Interviewer: How does a binder grip a surface that mixes small hydrophobic patches, exposed backbone and charged arginines? That is the problem at this site on an HTH merR-type domain-containing protein from Betaproteobacteria.

The target sequence is: MRIGDLAMIVGVSVATIRYYEQEGLIEEPERSDSNYRSYGSETVARLGFIRRCRSLGMSLTEIRRLLKLTEAPDANCGEVDELLDKHISNVREQRRNLAKLERALRTLRADCHTSGQVRGCGILRDSALISEDSGAQIRK

The starting 76-residue minibinder is: MTNKEKLDLVEFLMFIYNQAIFAVRALLAEDPNNPVLQRIEAALLKIWYALNDEYDRLDKIVDQERKAKKGGGDNQ

Folding the sequences together gives this model.
């Protein structure tokens, strides 16, 4: 298939496909009898794999490592597992942090509605350090 | 413009037209018999295939120029 058809099927740009060829993530194809770069089903599968890894937040450097490991006769599956566990842990931590942020924002909104004054807002008291100082002059 | 610069421009235009085709197809999924959307899709695909042909032409030329530079100027 032509590079344009490949891009449309996989859902990546032609520029991305050519970049992956230049970086050695996919093999350069042979030209067809009609003189265009001809891509096969194996390239579709490889691009699909790379795209899935990207959607999981993996860098191209990490994907290159995975691809090299699959090509090695003595590939160590433990290295793949460690990489995936790291990304899973990062995603879980981000989920927890977003949940904490959501709860903090909901509390602030409720406190601000009740007070109507900035110095009465709970998050601004803690974060802006309205200060334990006696000075009514603190205005941040 | 160099042939490499022309190739890069065609790649960019292919990306733009690909996005437009996907958007029109999403609208057609909701209104499949819309004759205006059908005509727009057909026009976009016509341009898309022309860009594909130009890409393949320029890609060959750019590839030949790259090989000639590495080979010390051998023809072909």
């Amino acid at each position: 298939m032509r590079i344009g058809d490949l891009a449309m099927i996989v859902g990546v740009s032609v520029a991305t496909i050519r970049y992956y060829e230049q970086e050695g993530l996919i093999e350069e194809p042979e030209r067809s009898d009609s003189n265009y770069r001809s891509y096969g089903s194996e390239t579709v599968a490889r691009l699909g794999f790379i795209r899935r890894c990207r959607s999981l937040g993996m860098s191209l450097t990490e994907i290159r490592r995975l691809l090299k490991l699959t090509e090695a006769p003595d590939a160590n599956c433990g290295e793949v597992d460690e990489l995936l566990d790291k990304h899973i842990s990062n995603v879980r931590e981000q989920r927890r942090n977003l949940a904490k942020l959501e709860r903090a924002l909901r509390t602030l909104r409720a406190d601000c509605h009740t007070s109507g004054q900035v110095r009465g807002c709970g998050i601004l008291r803690d974060s802006a350090l309205i200060s334990e100082d006696s000075g009514a002059q603190i205005r941040k | 413009m160099t042939n490499k610069e022309k190739l890069d421009l065609v790649e960019f235009l292919m990306f733009i037209y690909n996005q437009a085709i996907f958007a029109v197809r999403a609208l057609l999924a909701e209104d499949p018999n819309n004759p205006v959307l059908q005509r727009i899709e057909a026009a976009l695909l016509k341009i898309w295939y022309a860009l594909n042909d130009e890409y393949d032409r320029l890609d060959k030329i750019v590839d030949q120029e790259r090989k000639a530079k590495k080979g010390g100027g051998d023809n072909q």

Designer: Each kind of surface calls for different chemistry. All the structures and outcomes here come from computation, not from experiment.

Interviewer: Take E11K, in the binder's first helix. Is it a help, a hindrance or neither?

Designer: A predicted hindrance. Neither the start nor this variant can be placed reliably on the target, so contacts cannot explain why.

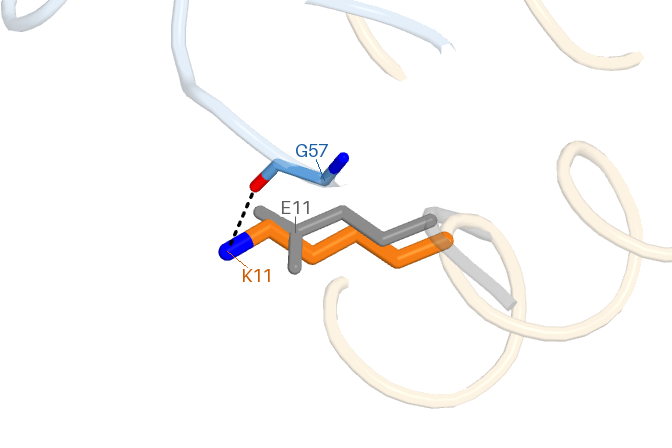
E11K near target G57, with the old binder laid onto the new pose, the old side chain gray, the new one orange and the target blue. In every panel, a dashed line is a polar contact in that particular model; the text counts only contacts that most of the models share.

Interviewer: What does W48V, in the second helix, do to complex formation?

Designer: It is predicted to have little effect. The docking stays uncertain with either residue.

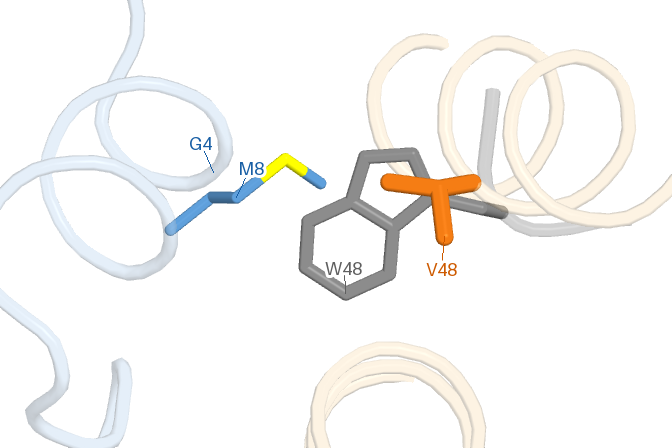
W48V beside target G4 and M8.

Interviewer: Does D63N, further along that helix, bind more tightly than the start?

Designer: No, predicted binding is weaker. A negative charge is removed, but there is no dependable model of its contacts at this stage.

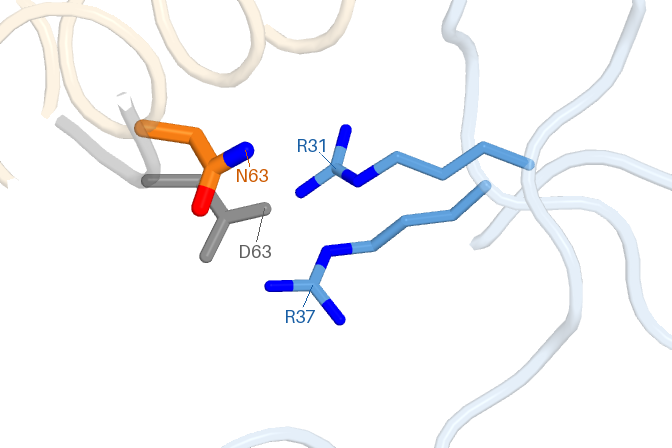
D63N beside target R31 and R37.

Interviewer: What is your verdict on D53I, also in the second helix?

Designer: A hindrance, by prediction. An acid gives way to a branched hydrocarbon, though with the binding geometry unsettled, the cause is unclear.

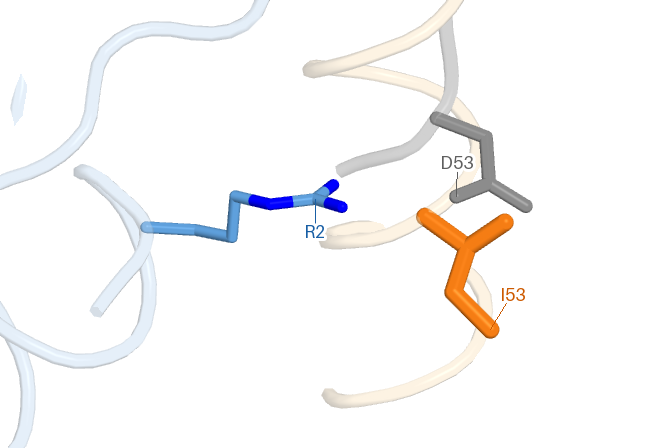
D53I beside target R2.

Interviewer: N18Q lengthens a first-helix amide whose contacts are unknown. What do you predict?

Designer: Complex formation is predicted to be strongly favoured, and this becomes the current lead. The binder now takes a defined position, with Q18 hydrogen-bonding to the backbone of target A7 and V12. One extra methylene probably brings the amide within reach.

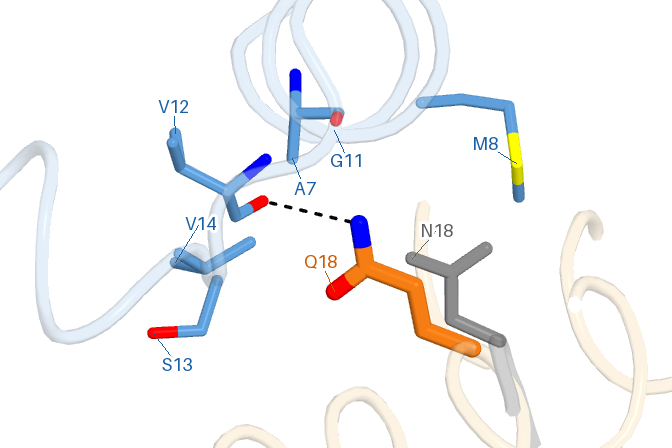
N18Q with target A7, M8 and G11 through V14.

Interviewer: In that lead, binder D63 forms a salt bridge with target R31. Does D63Y bind more tightly?

Designer: No, predicted binding is essentially unchanged, so D63 stays. The tyrosine rests against target R31 and N35, which may make up for the lost charge pair.

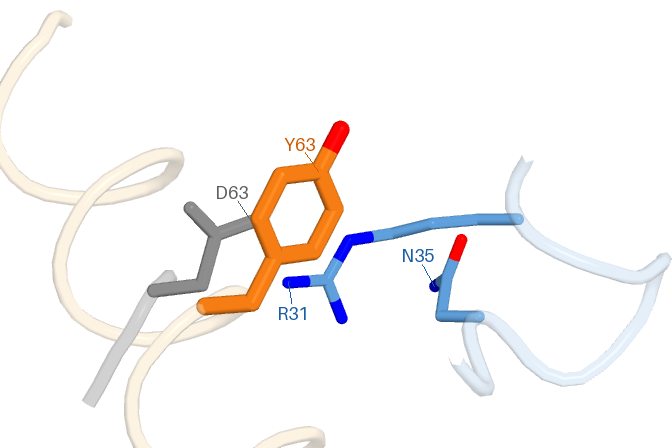
D63Y beside target R31 and N35.

Interviewer: D59, on the binder's second helix, forms salt bridges with target R18, R31 and R37. Does D59Q help or hinder?

Designer: It is predicted to hinder severely. Glutamine only grazes target R18 and R37, and a new contact between binder N52 and target G4 does not compensate. The arginine cluster seems to need a negative charge here.

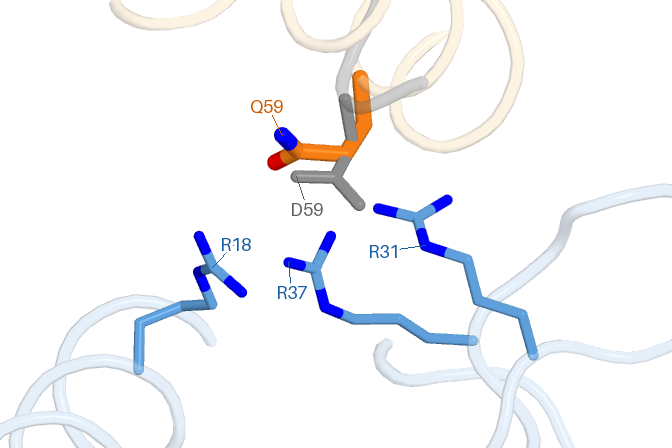
D59Q among target R18, R31 and R37.

Interviewer: Binder M14, in the first helix, lies against target V14. How does M14A affect complex formation?

Designer: It is predicted to be heavily disfavoured, and the binder no longer docks reliably. Alanine is probably too short to maintain a hydrophobic contact that helps seat the helix.

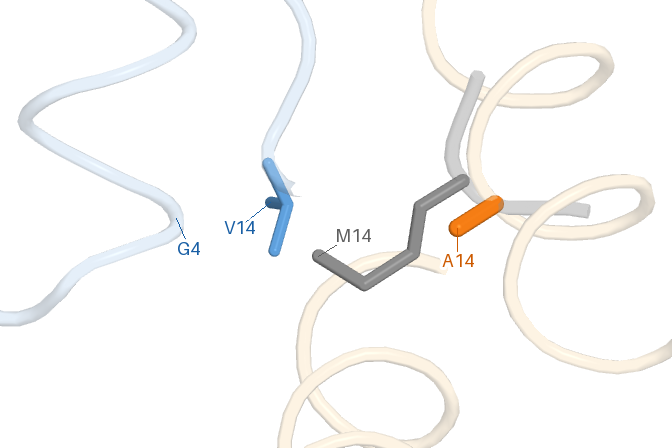
M14A with target G4 and V14.

Interviewer: Binder W48 covers target G4 and M8. Does W48Y bind more tightly than the current lead?

Designer: Yes, tighter binding is predicted, and the replacement is kept. Tyrosine retains both contacts and adds a hydrogen bond to the backbone of target G4, while binder Y49 gains one to target D5. Adding polar bonds without sacrificing packing may explain the gain.

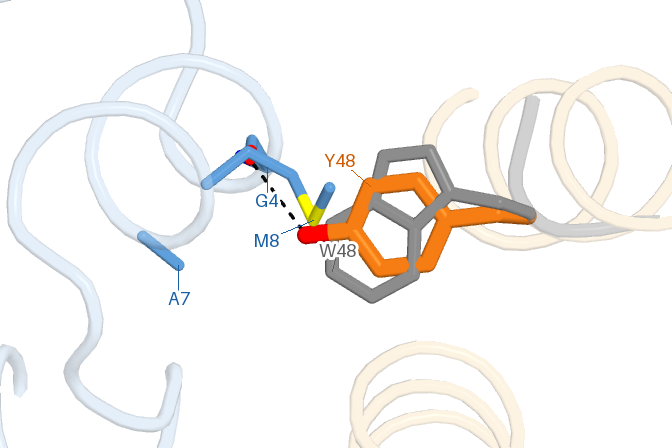
W48Y beside target G4, A7 and M8.

Interviewer: A23, in the binder's first helix, has no consistent contact with the target. Your verdict on A23G?

Designer: Neither help nor hindrance in the prediction, so alanine stays. Glycine makes no lasting contact either, and its usual cost to helix stability is not evident in this outcome.

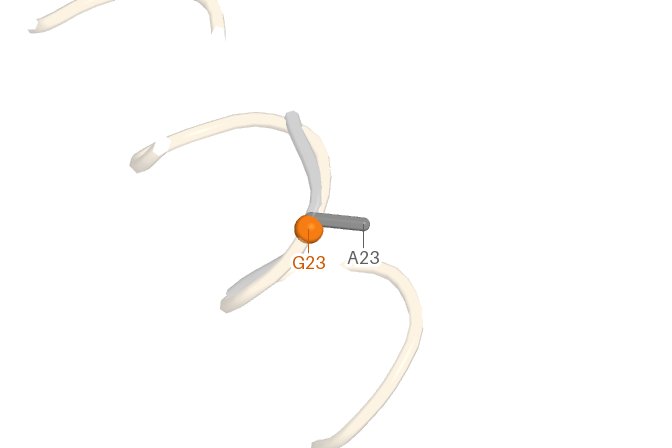
A23G, with no target residue close enough to draw.

Interviewer: Binder Q18 now touches target M8 as well as bonding to the backbone of A7 and V12. What do you expect from Q18F?

Designer: Complex formation is predicted to be about the same, so Q18 remains. The ring spreads over target A7, M8, G11, V12 and S13, apparently substituting packing for hydrogen bonds. Binder K60 gains a bond to the backbone of target S34, while binder E11 and F22 lose contact with target V14 and G11, respectively.

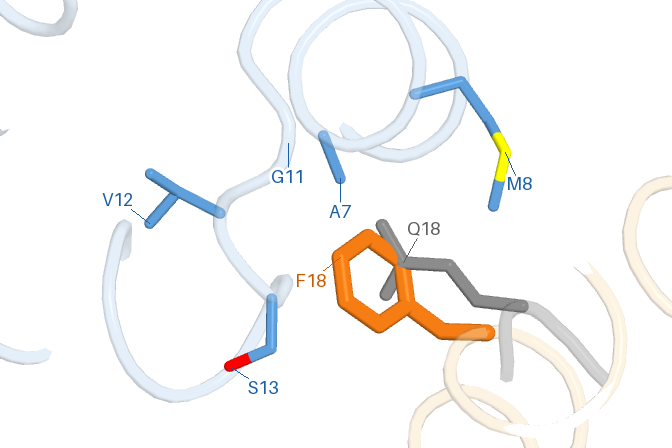
Q18F with target A7, M8, G11, V12 and S13.

Interviewer: Binder E11 sits against target V14 and A15. Is binding tighter with E11D?

Designer: No, modelled binding hardly changes. Aspartate gives up target V14 but keeps A15 and hydrogen-bonds to its backbone, plausibly an even trade.

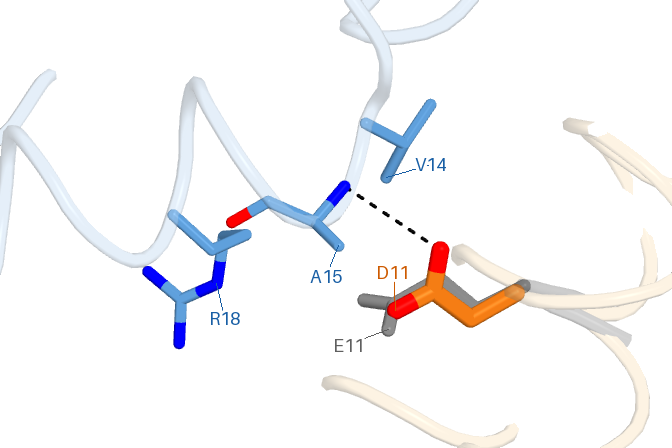
E11D beside target V14, A15 and R18.

Interviewer: E11R reverses the charge of that same glutamate. Help, hindrance or neither?

Designer: Neither, as computed, and E11 stays. Arginine also lies against target V14 and A15, suggesting that charge matters little to this contact. That leaves the earlier setback with lysine, in the starting design, unexplained. Binder Y55 also loses its hydrogen bond to target R18.

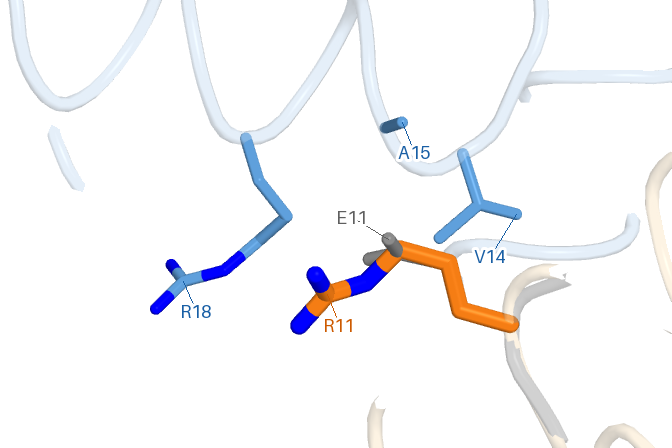
E11R beside target V14, A15 and R18.

Interviewer: Q18N restores the original residue where glutamine meets target A7, M8 and V12. What happens to complex formation?

Designer: It is predicted to be disfavoured. Asparagine only brushes those residues, and binder Y49 loses its bond to target D5. Since the amide group is the same, the shorter reach is the likely cause.

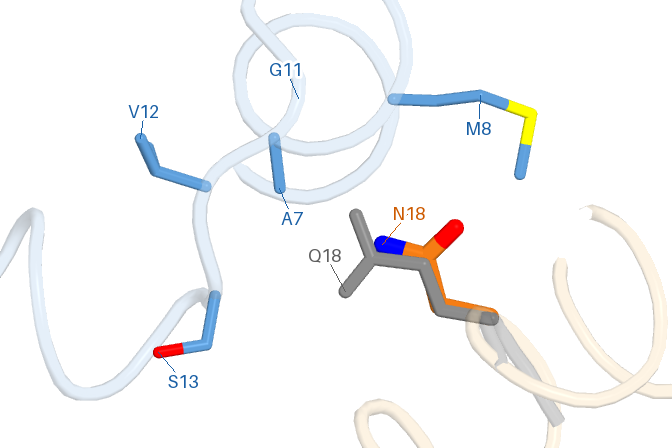
Q18N with target A7, M8, G11, V12 and S13.

Interviewer: K60, in the binder's second helix, leans on target N35. Does K60Y bind more tightly?

Designer: Yes, it is predicted to, and it becomes the current lead. Tyrosine contacts both target R31 and N35, although binder Y55 loses its bond to target R18. Aromatic rings often pair well with arginine, and removing a positive charge near R31 may also help.

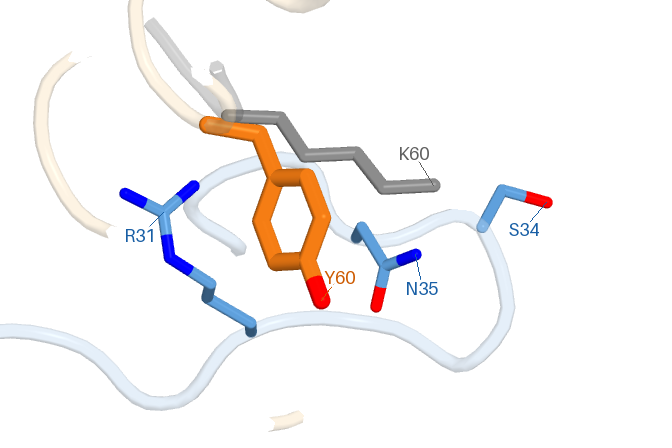
K60Y beside target R31, S34 and N35.

Interviewer: Q18E puts an acid in place of the amide bonded to the backbone of target A7 and V12. Your verdict?

Designer: No real predicted difference, so Q18 is retained. Glutamate lies against target M8 and S13 and bonds to the backbone of V14. Binder R25 and L45 pick up target M8, and binder Y55 regains target R18. Meanwhile, binder E11 and M14 lose target V14, and binder Y48 loses its bond to target G4. These shifts appear to cancel.

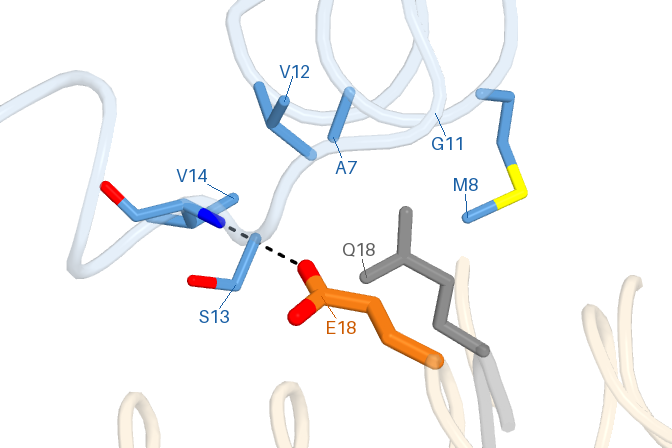
Q18E with target A7, M8 and G11 through V14.

Interviewer: N52, on the binder's second helix, hydrogen-bonds to the backbone of target G4. What do you predict for N52S?

Designer: Complex formation is expected to be essentially unaffected, and N52 stays. Serine scarcely reaches target R2 and G4, while binder Y49 gains packing against target D5. The lost bond may be minor, or offset by that contact.

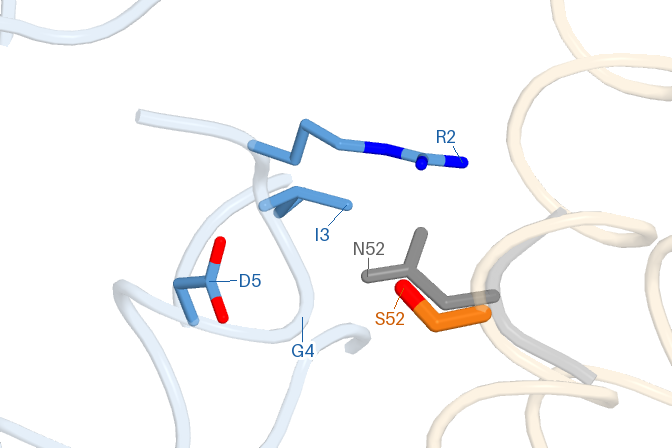
N52S beside target R2, I3, G4 and D5.

Interviewer: Which design comes out best overall?

Designer: N18Q+W48Y+K60Y, which has a confidently modelled interface and is predicted to bind far better than the start.

Its sequence is: MTNKEKLDLVEFLMFIYQQAIFAVRALLAEDPNNPVLQRIEAALLKIYYALNDEYDRLDYIVDQERKAKKGGGDNQ

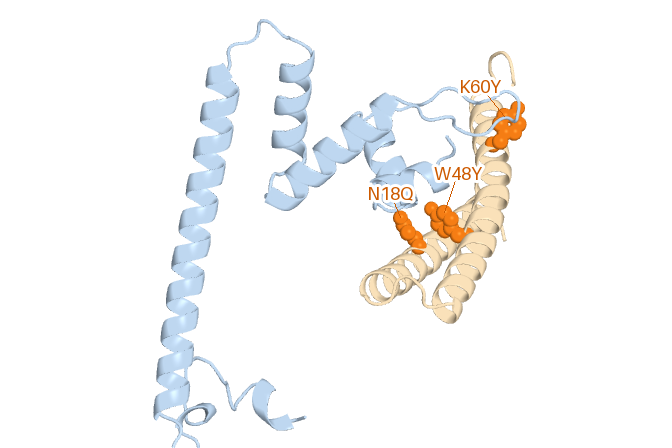
The whole final complex, with the target pale blue, the binder pale orange and the side chains of N18Q+W48Y+K60Y as orange spheres.

Interviewer: So what does this target want from a binder?

Designer: On the binder's first helix, the predictions favour a substantial hydrophobic side chain, M14, against target V14. Position 18 needs enough reach to meet the target between A7 and V14. Glutamine, glutamate and phenylalanine all serve, through different contacts.

On the second helix, they favour tyrosine at 48, combining packing on target G4 and M8 with a backbone hydrogen bond, and tyrosine at 60 against target R31 and N35. An acid at 59, facing the target's arginines, appears central. Binder D53 and D56 also pair with target R2, and binder D63 with target R31, though tyrosine is tolerated at 63.

Binder positions 11, 23 and 52 allow some variation. The predictions argue against trimming M14 to alanine, shortening Q18 to asparagine or neutralising D59. E11K, D53I and D63N also look unfavourable, though only the uncertainly docked start supports that. Above all, the predictions favour side chains that reach the target's backbone and hydrophobic patches, with negative charge kept opposite its arginine cluster.